Scientist: The target is a dinitrogenase iron-molybdenum cofactor biosynthesis domain-containing protein from Phycisphaerales, possibly just one domain of it.

Target sequence: MLLRIAIPTVDGQFSPHFGKCDGLYICEFNPQTRVVVNPRIVTRPAHTKLHDLGHMLLELSVDMVLGGGMNPNTVANLESVGIDCCLGMSGKTPLDVLHNYDHNPDQERSNICPGVQNPNYQCKYDC

Starting minibinder: SLSFAERFQRRLEVLISKPKIKGHFENNFEIRKLKHQLEALLALLESPDATEEEREDYILEIKRVYREIALLLLDMHGGDDGDAFAALAAN

A model of the two together, with the target as the first chain:
Amino acid sequence: MLLRIAIPTVDGQFSPHFGKCDGLYICEFNPQTRVVVNPRIVTRPAHTKLHDLGHMLLELSVDMVLGGGMNPNTVANLESVGIDCCLGMSGKTPLDVLHNYDHNPDQERSNICPGVQNPNYQCKYDC
Amino acid sequence: SLSFAERFQRRLEVLISKPKIKGHFENNFEIRKLKHQLEALLALLESPDATEEEREDYILEIKRVYREIALLLLDMHGGDDGDAFAALAAN
Repeated sequence: MLLRIAIPTVDGQFSPHFGKCDGLYICEFNPQTRVVVNPRIVTRPAHTKLHDLGHMLLELSVDMVLGGGMNPNTVANLESVGIDCCLGMSGKTPLDVLHNYDHNPDQERSNICPGVQNPNYQCKYDC
Repeated sequence: SLSFAERFQRRLEVLISKPKIKGHFENNFEIRKLKHQLEALLALLESPDATEEEREDYILEIKRVYREIALLLLDMHGGDDGDAFAALAAN
């Protein structure tokens, strides 16, 4: 079964901060065969707000986001619309991030957004 | 942890419980139709008679139907300066 994966990017490289991305690396991934299909970068339109990124992911039929840090409210909202969030990822390129996920898909990972550790921290656009 | 069906059932329950959303599930014909379709698919996925190929098809259709509900709800609550996802999460 193919999963449509989204990975946030800045200048084509992995962005650890979801809200600061200028694009999304999109592909279809088969976790059984480890085959990547149709890899592409979808450019984030200029001045797109954070909620528009969530709508964009829905329109793209994304199953899962591989990210570093993401605002906890954004995580909850994406989960509520049926998009899984795998956070705490690292890597230089989106393909590196995907390979690191695939190598240890069951690895326990945690959101690196500062707001996770401080509930009074308002991380609206920095994650 | 939770199965695929359990995760989507809980997602649906959370979504329906929100005051701004609940009325759509009661009063919007298309959303009611999609909800009934989603519930039927979740039951089919949990059936002991389902083949592996059928389970894969049900999973794909569950994702499609849930996304359709989410897109309809977002269109009803969207705004340029608002957080449309916050409207779905708010009580």

Colleague: Every structure and binding effect here is inferred by computation rather than observed.

Scientist: The first trial is R67Q. Binder R67 lies against target L58 and S61 and hydrogen-bonds to S61. Does predicted binding improve on the starting design?

Colleague: No, it declines sharply, and no reliable pose emerges. Glutamine is shorter and uncharged, so arginine's reach or charge probably matters.

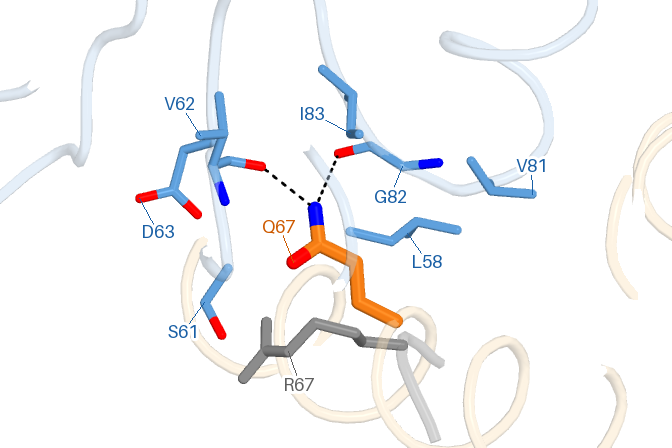
R67Q beside target L58, S61, D63 and neighbors, with the old side chain gray, the new one orange and target residues blue. Only one of the repeated predictions is pictured each time, with dashes for its possible hydrogen bonds; some don't hold up in repeat predictions, and the text doesn't count them.

Scientist: Binder D75 has no steady contact with the target. If D75E were made, would binding suffer?

Colleague: No, it is predicted to hold steady. Binder A89 picks up target N77, but the longer acid still finds no lasting partner. The starting design remains the incumbent.

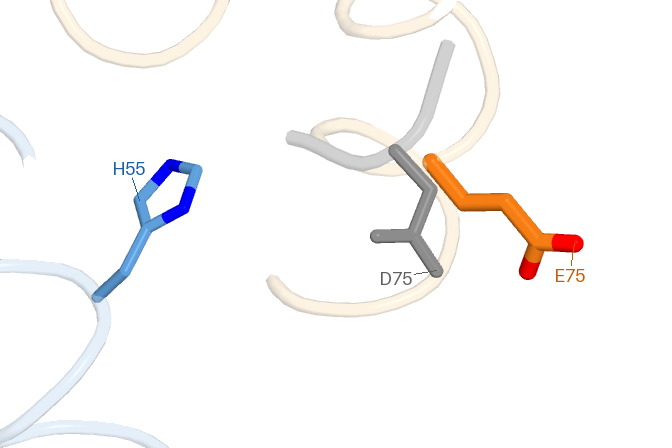
D75E with target H55.

Scientist: Back to binder R67, on target L58 and S61. Does R67V strengthen the hold?

Colleague: No, predicted binding gets much weaker, again without a trustworthy pose. Valine is hydrophobic, but probably too short for this site, and its side chain cannot hydrogen-bond.

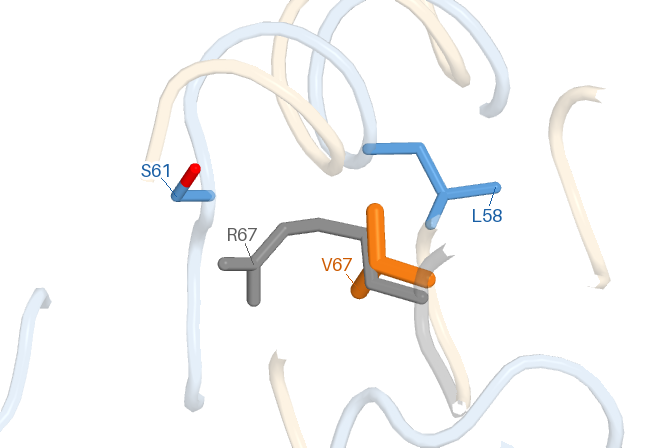
R67V laid onto the earlier pose, with target L58 and S61.

Scientist: Binder L71 rests on target L58 and E59. Tighter or looser after L71D?

Colleague: Far looser in the prediction, with no dependable pose. Aspartate offers L58 little nonpolar surface and may be repelled by E59.

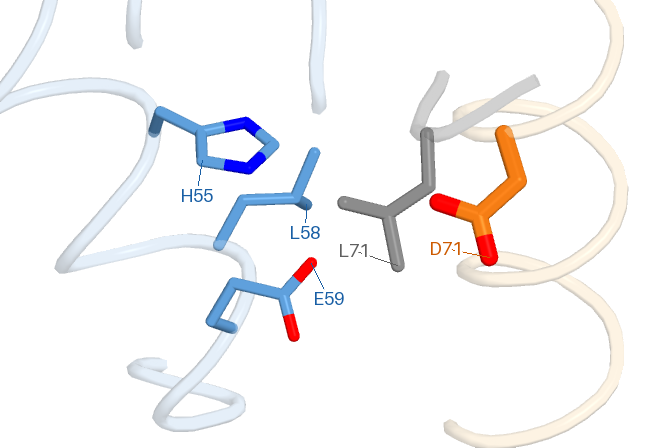
L71D with target H55, L58 and E59.

Scientist: Binder F85 covers target G54, H55, N77 and V81. Does F85W weaken or strengthen binding?

Colleague: It strengthens predicted binding and becomes the incumbent. Tryptophan keeps G54, N77 and V81, trades H55 for target H51, and hydrogen-bonds to H51's backbone. Glycine leaves room on a helix surface, which the larger ring probably fills while adding a hydrogen-bond donor.

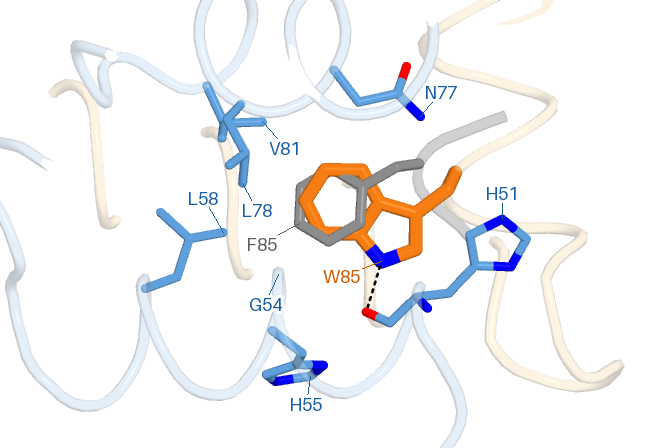
F85W with target H51, G54, H55, N77, V81 and neighbors.

Scientist: Binder A89 only grazes target N77. Is the A89T variant going to bind worse?

Colleague: No, it is predicted to bind far better, and it joins W85 in the incumbent. Threonine packs against target A76, and binder W85 gains target H55, though binder A70 loses target L58. The slightly larger side chain may close a gap and help seat the helix carrying W85.

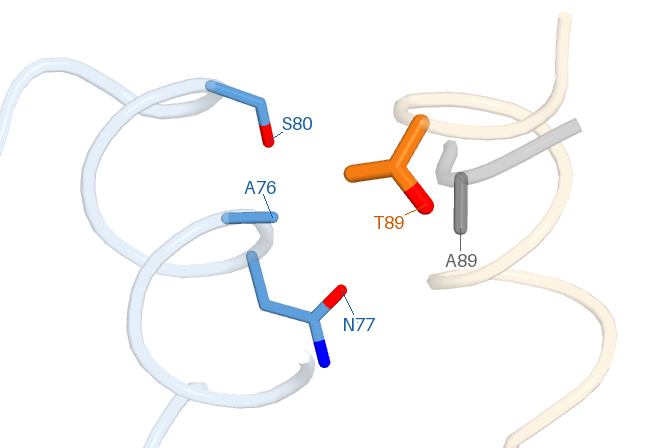
A89T with target A76, N77 and S80.

Scientist: Binder D81, in a loop, just brushes target H51. Compared with the incumbent, does D81K improve binding?

Colleague: No, predicted binding is on a par, so D81 stays. Lysine leans on H51 and forms a salt bridge with target D52, while binder Y66 loses its packing on target S80. An exposed salt bridge often yields little, since water already satisfies both charges.

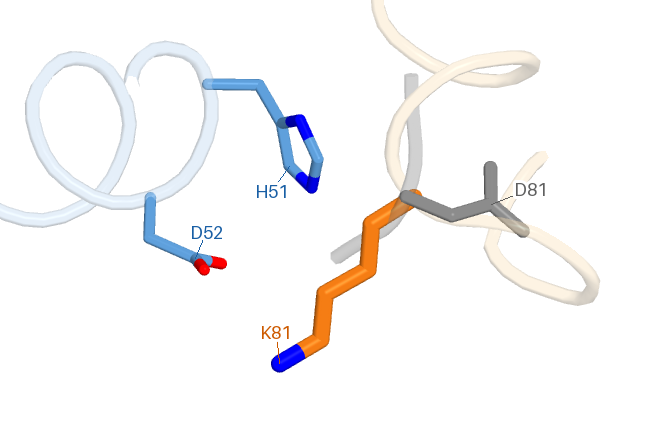
D81K with target H51 and D52.

Scientist: Binder E56 sits against target M1. Would binding suffer with E56Y?

Colleague: No, it is expected to hold steady, and the incumbent is unchanged. Tyrosine also sits against M1, while binder L60 loses touch with it. The acidic charge seems dispensable here.

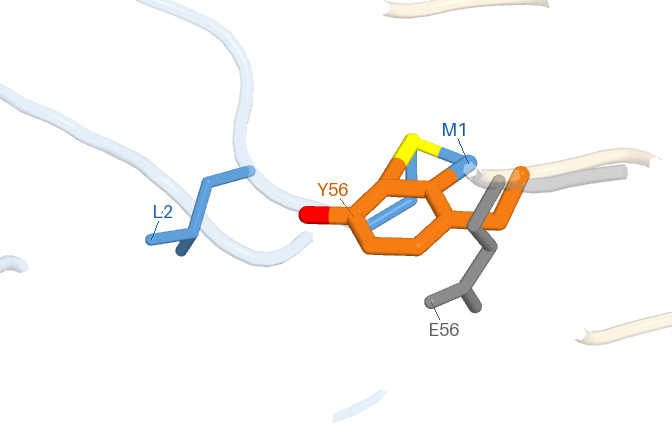
E56Y with target M1 and L2.

Scientist: Binder K63 packs against target D63 and forms a salt bridge with it. Does K63R strengthen binding?

Colleague: No, predicted binding gets weaker, so lysine stays. Arginine keeps the bridge and hydrogen-bonds to the backbone of target S61, but comes close to positively charged target R4. Some contacts appear elsewhere, yet binder R11 loses target E79 and binder F8 loses target G82. Repulsion and that rearrangement probably outweigh the gains.

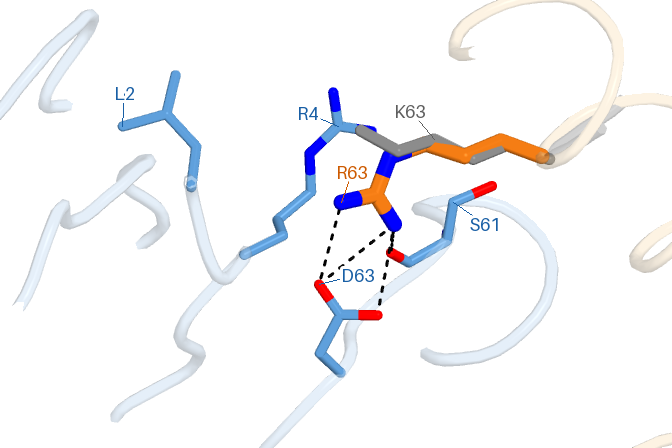
K63R with target L2, R4, S61 and D63, the old binder laid onto the new pose.

Scientist: In the incumbent, binder L71 touches target L58. Tighter or looser after L71R?

Colleague: Tighter, by prediction, so the incumbent now carries R71 with W85 and T89. Arginine still rests on L58, presumably through the long nonpolar stem that aspartate lacks. Binder R67 moves its hydrogen bond to the backbone of target S61 and gains a salt bridge with target D63. Positive charge may also suit nearby target E59, although no bridge to it appears.

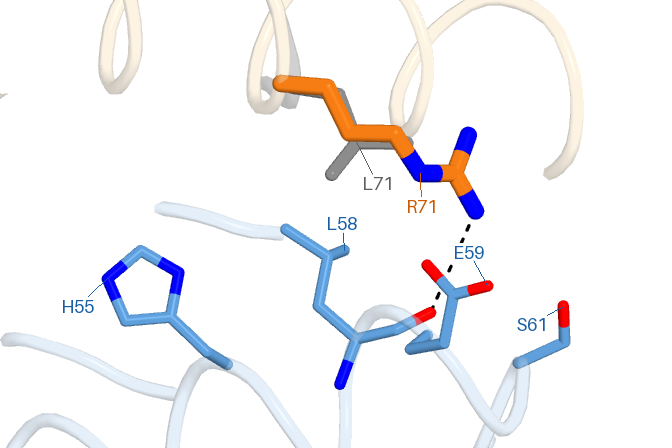
L71R with target H55, L58, E59 and S61.

Scientist: Binder D81 now has no steady target contact. On this incumbent, does D81K weaken or strengthen binding?

Colleague: It greatly weakens predicted binding. Lysine lands on target H55 and the pose shifts: binder R11 loses target E79 and G82, while binder L60 meets target L3 and binder K63 pairs with target D84. The same mutation is neutral without R71, so background matters, though the contacts don't reveal why.

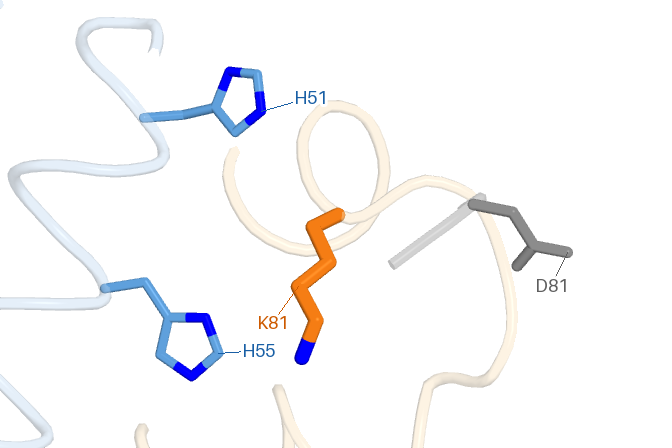
D81K with target H51 and H55, the old binder laid onto the new pose.

Scientist: Binder L44 makes no lasting contact with the target. Will L44K bind worse?

Colleague: No, about equally in the prediction, and it isn't kept. Lysine doesn't engage the target either, which likely explains the indifference.

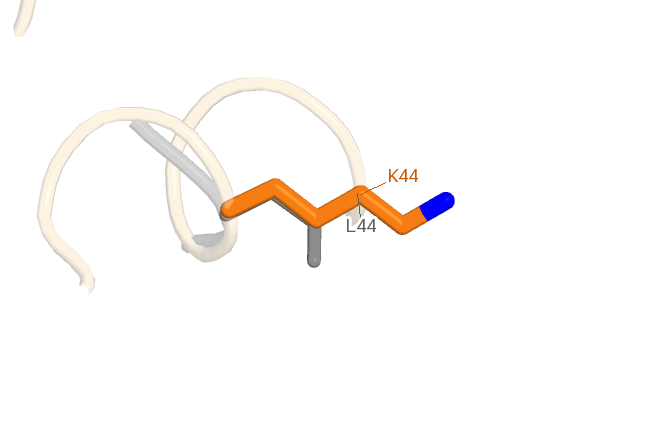
L44K, with no target residue near enough to draw.

Scientist: Binder Y66 spans target S80, V81 and G82 and hydrogen-bonds to the S80 backbone. Does Y66M improve on the incumbent?

Colleague: No, predicted binding falls steeply. Methionine retains only V81, the pose shifts, and binder R11 again leaves target E79 and G82. The flat ring and its hydroxyl probably secure this end of the target helix, though the trial cannot separate their roles.

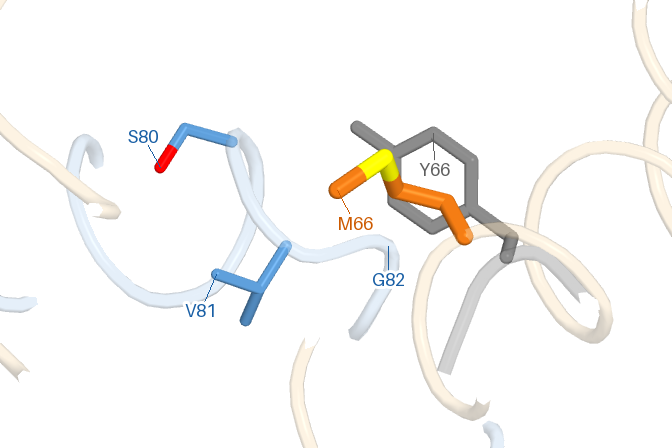
Y66M with target S80, V81 and G82.

Scientist: Binder W85 now contacts target H51, G54, H55, N77 and V81, with a hydrogen bond to H55. Would binding suffer with W85Y?

Colleague: Yes, it is predicted to suffer badly. Tyrosine keeps G54 and H55 and hydrogen-bonds to the N77 backbone, but gives up H51 and V81, and the pose shifts similarly. With phenylalanine also trailing tryptophan, the broad double ring seems to fit best.

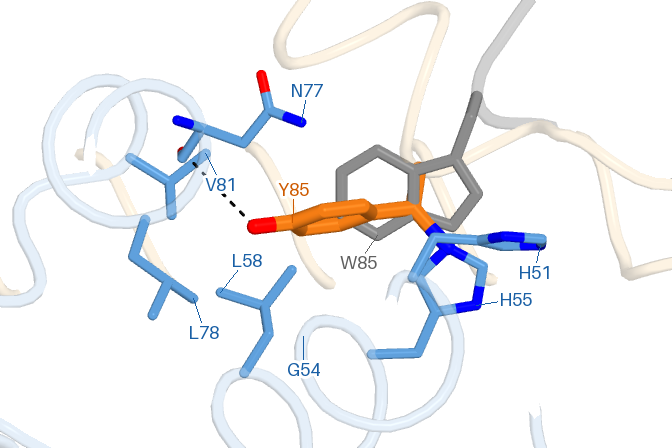
W85Y with target H51, G54, H55, N77, V81 and neighbors, the old binder laid onto the new pose.

Scientist: Binder R67 now holds target L58 and S61 and bridges to target D63. Does R67Q strengthen binding on this background?

Colleague: No, computed binding gets much weaker. Glutamine touches target L58 and G82 and hydrogen-bonds to the backbones of target V62 and G82, but in a shifted pose. Those bonds apparently cannot replace arginine's hold on S61 and D63.

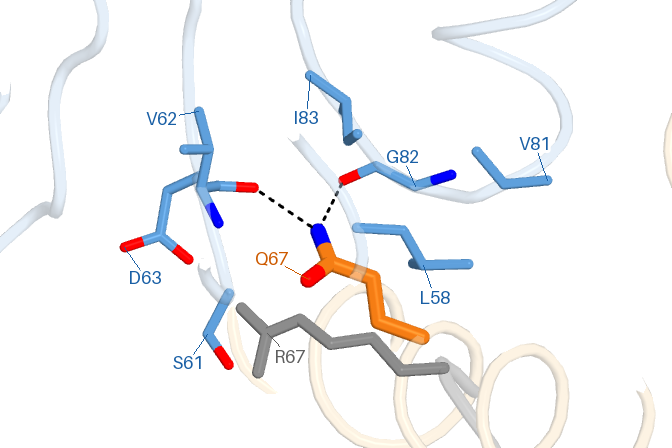
R67Q with target L58, S61, V62, D63, G82 and neighbors.

Scientist: Binder D57 has no consistent partner on the target. Tighter or looser after D57E?

Colleague: Neither, really, by prediction, so the incumbent stands. Glutamate preserves the charge and finds no partner either.

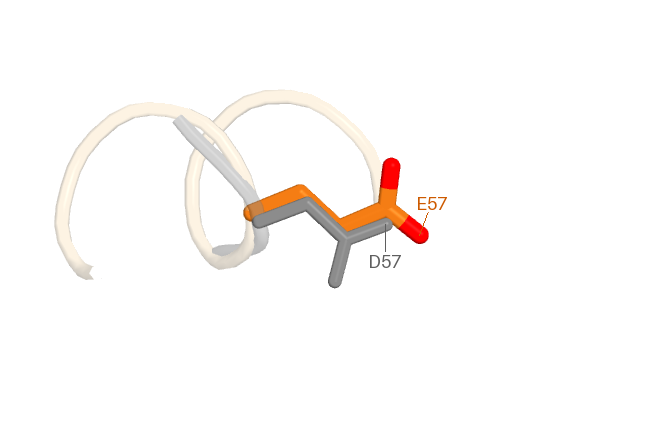
D57E, with no target residue in drawing range.

Scientist: Binder E39 also lacks a steady target contact. Does E39K weaken or strengthen binding?

Colleague: Neither; predicted binding is steady, and E39 stays. The charge reversal is probably too far from the target to matter.

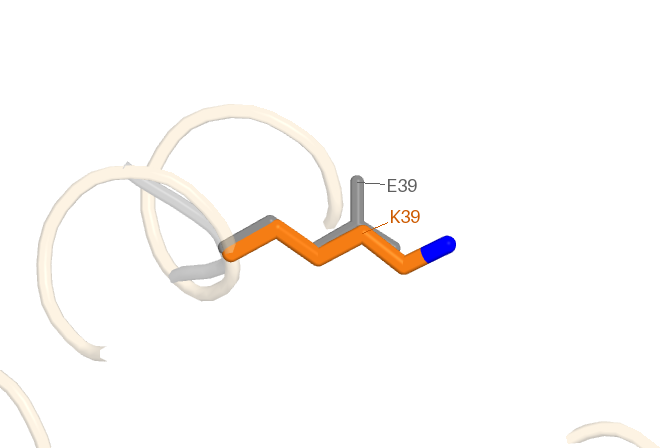
E39K, the old binder laid onto the new pose, with no target residue close enough to show.

Scientist: Binder L88 lightly touches target S80 and V81. Is L88V going to bind worse?

Colleague: Yes, it is predicted to be far worse. Valine only skims V81, and the pose shifts, with binder R11 losing target E79 and G82. Such faint contacts hardly explain the drop. Valine's branching near the backbone suits helices poorly, so it might unsettle the helix bearing binder W85 and T89.

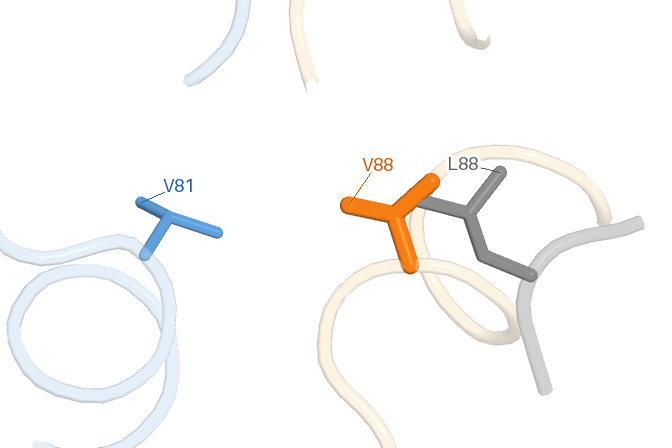
L88V with target V81, the old binder laid onto the new pose.

Scientist: Binder E56 still rests on target M1. Compared with the incumbent, does E56V improve binding?

Colleague: No, predicted binding declines sharply. Valine has no steady target contact, and the familiar shift returns. Glutamate and tyrosine both reach M1, so length may matter more than charge, although tyrosine's trial uses an earlier incumbent. Since such different mutations produce a similar shift, the pose may also be easy to tip.

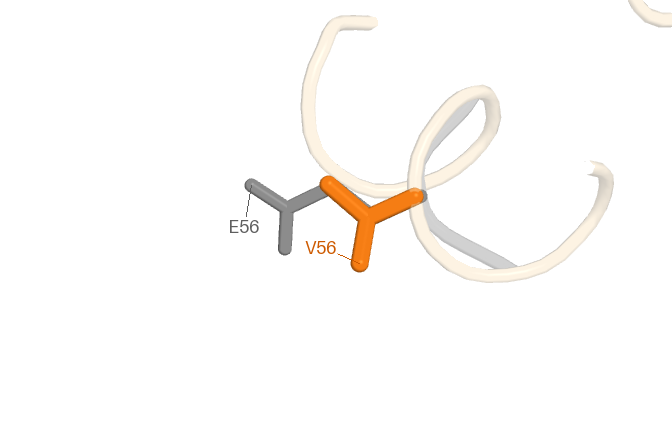
E56V, the old binder laid onto the new pose, with no target residue near enough to draw.

Scientist: Which design is best overall?

Colleague: The one with L71R+F85W+A89T. It is predicted to bind far better than the start, with a confidently modelled interface.

Final sequence: SLSFAERFQRRLEVLISKPKIKGHFENNFEIRKLKHQLEALLALLESPDATEEEREDYILEIKRVYREIARLLLDMHGGDDGDAWAALTAN

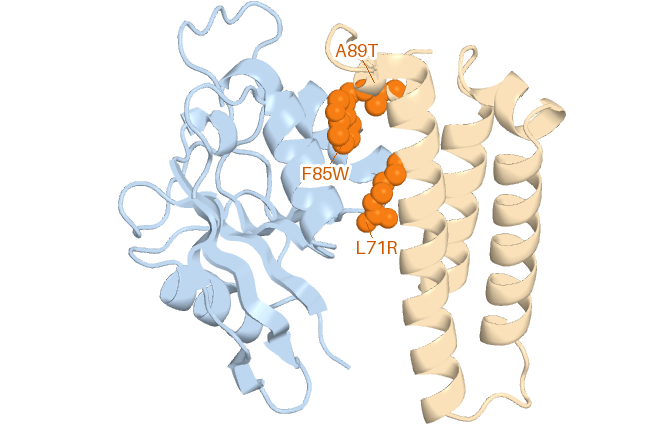
The whole final complex, with the target pale blue, the binder pale orange and side chains that differ from the start as orange spheres.

Scientist: So what does this target want from a binder?

Colleague: The predictions favor covering two target helices, one running through H51 to E59 and the other through A76 to V81. On the binder, that means tryptophan at 85 between them, threonine at 89 against target A76 and N77, and tyrosine at 66 over target S80 to G82. Binder A70 and L74 add packing on target V81 and H55, though no trial varies them.

They also favor well-placed positive charges on the binder: arginine at 67 for target S61 and D63, lysine at 63 for target D63, and arginine at 71 with its stem on target L58. Binder R11, also unvaried, pairs with target E79 and D84, and loses E79 in many of the poorer variants. Binder 56 seems to need enough length to reach target M1, alongside binder I59 and L60.

In the binder, the predictions argue against glutamine or valine at 67, aspartate at 71, arginine at 63, methionine at 66, smaller rings at 85, valine at 56 or 88, and lysine at 81 once R71 is present. The changes at 39, 44, 57 and 75, which lack steady target contacts, make little predicted difference.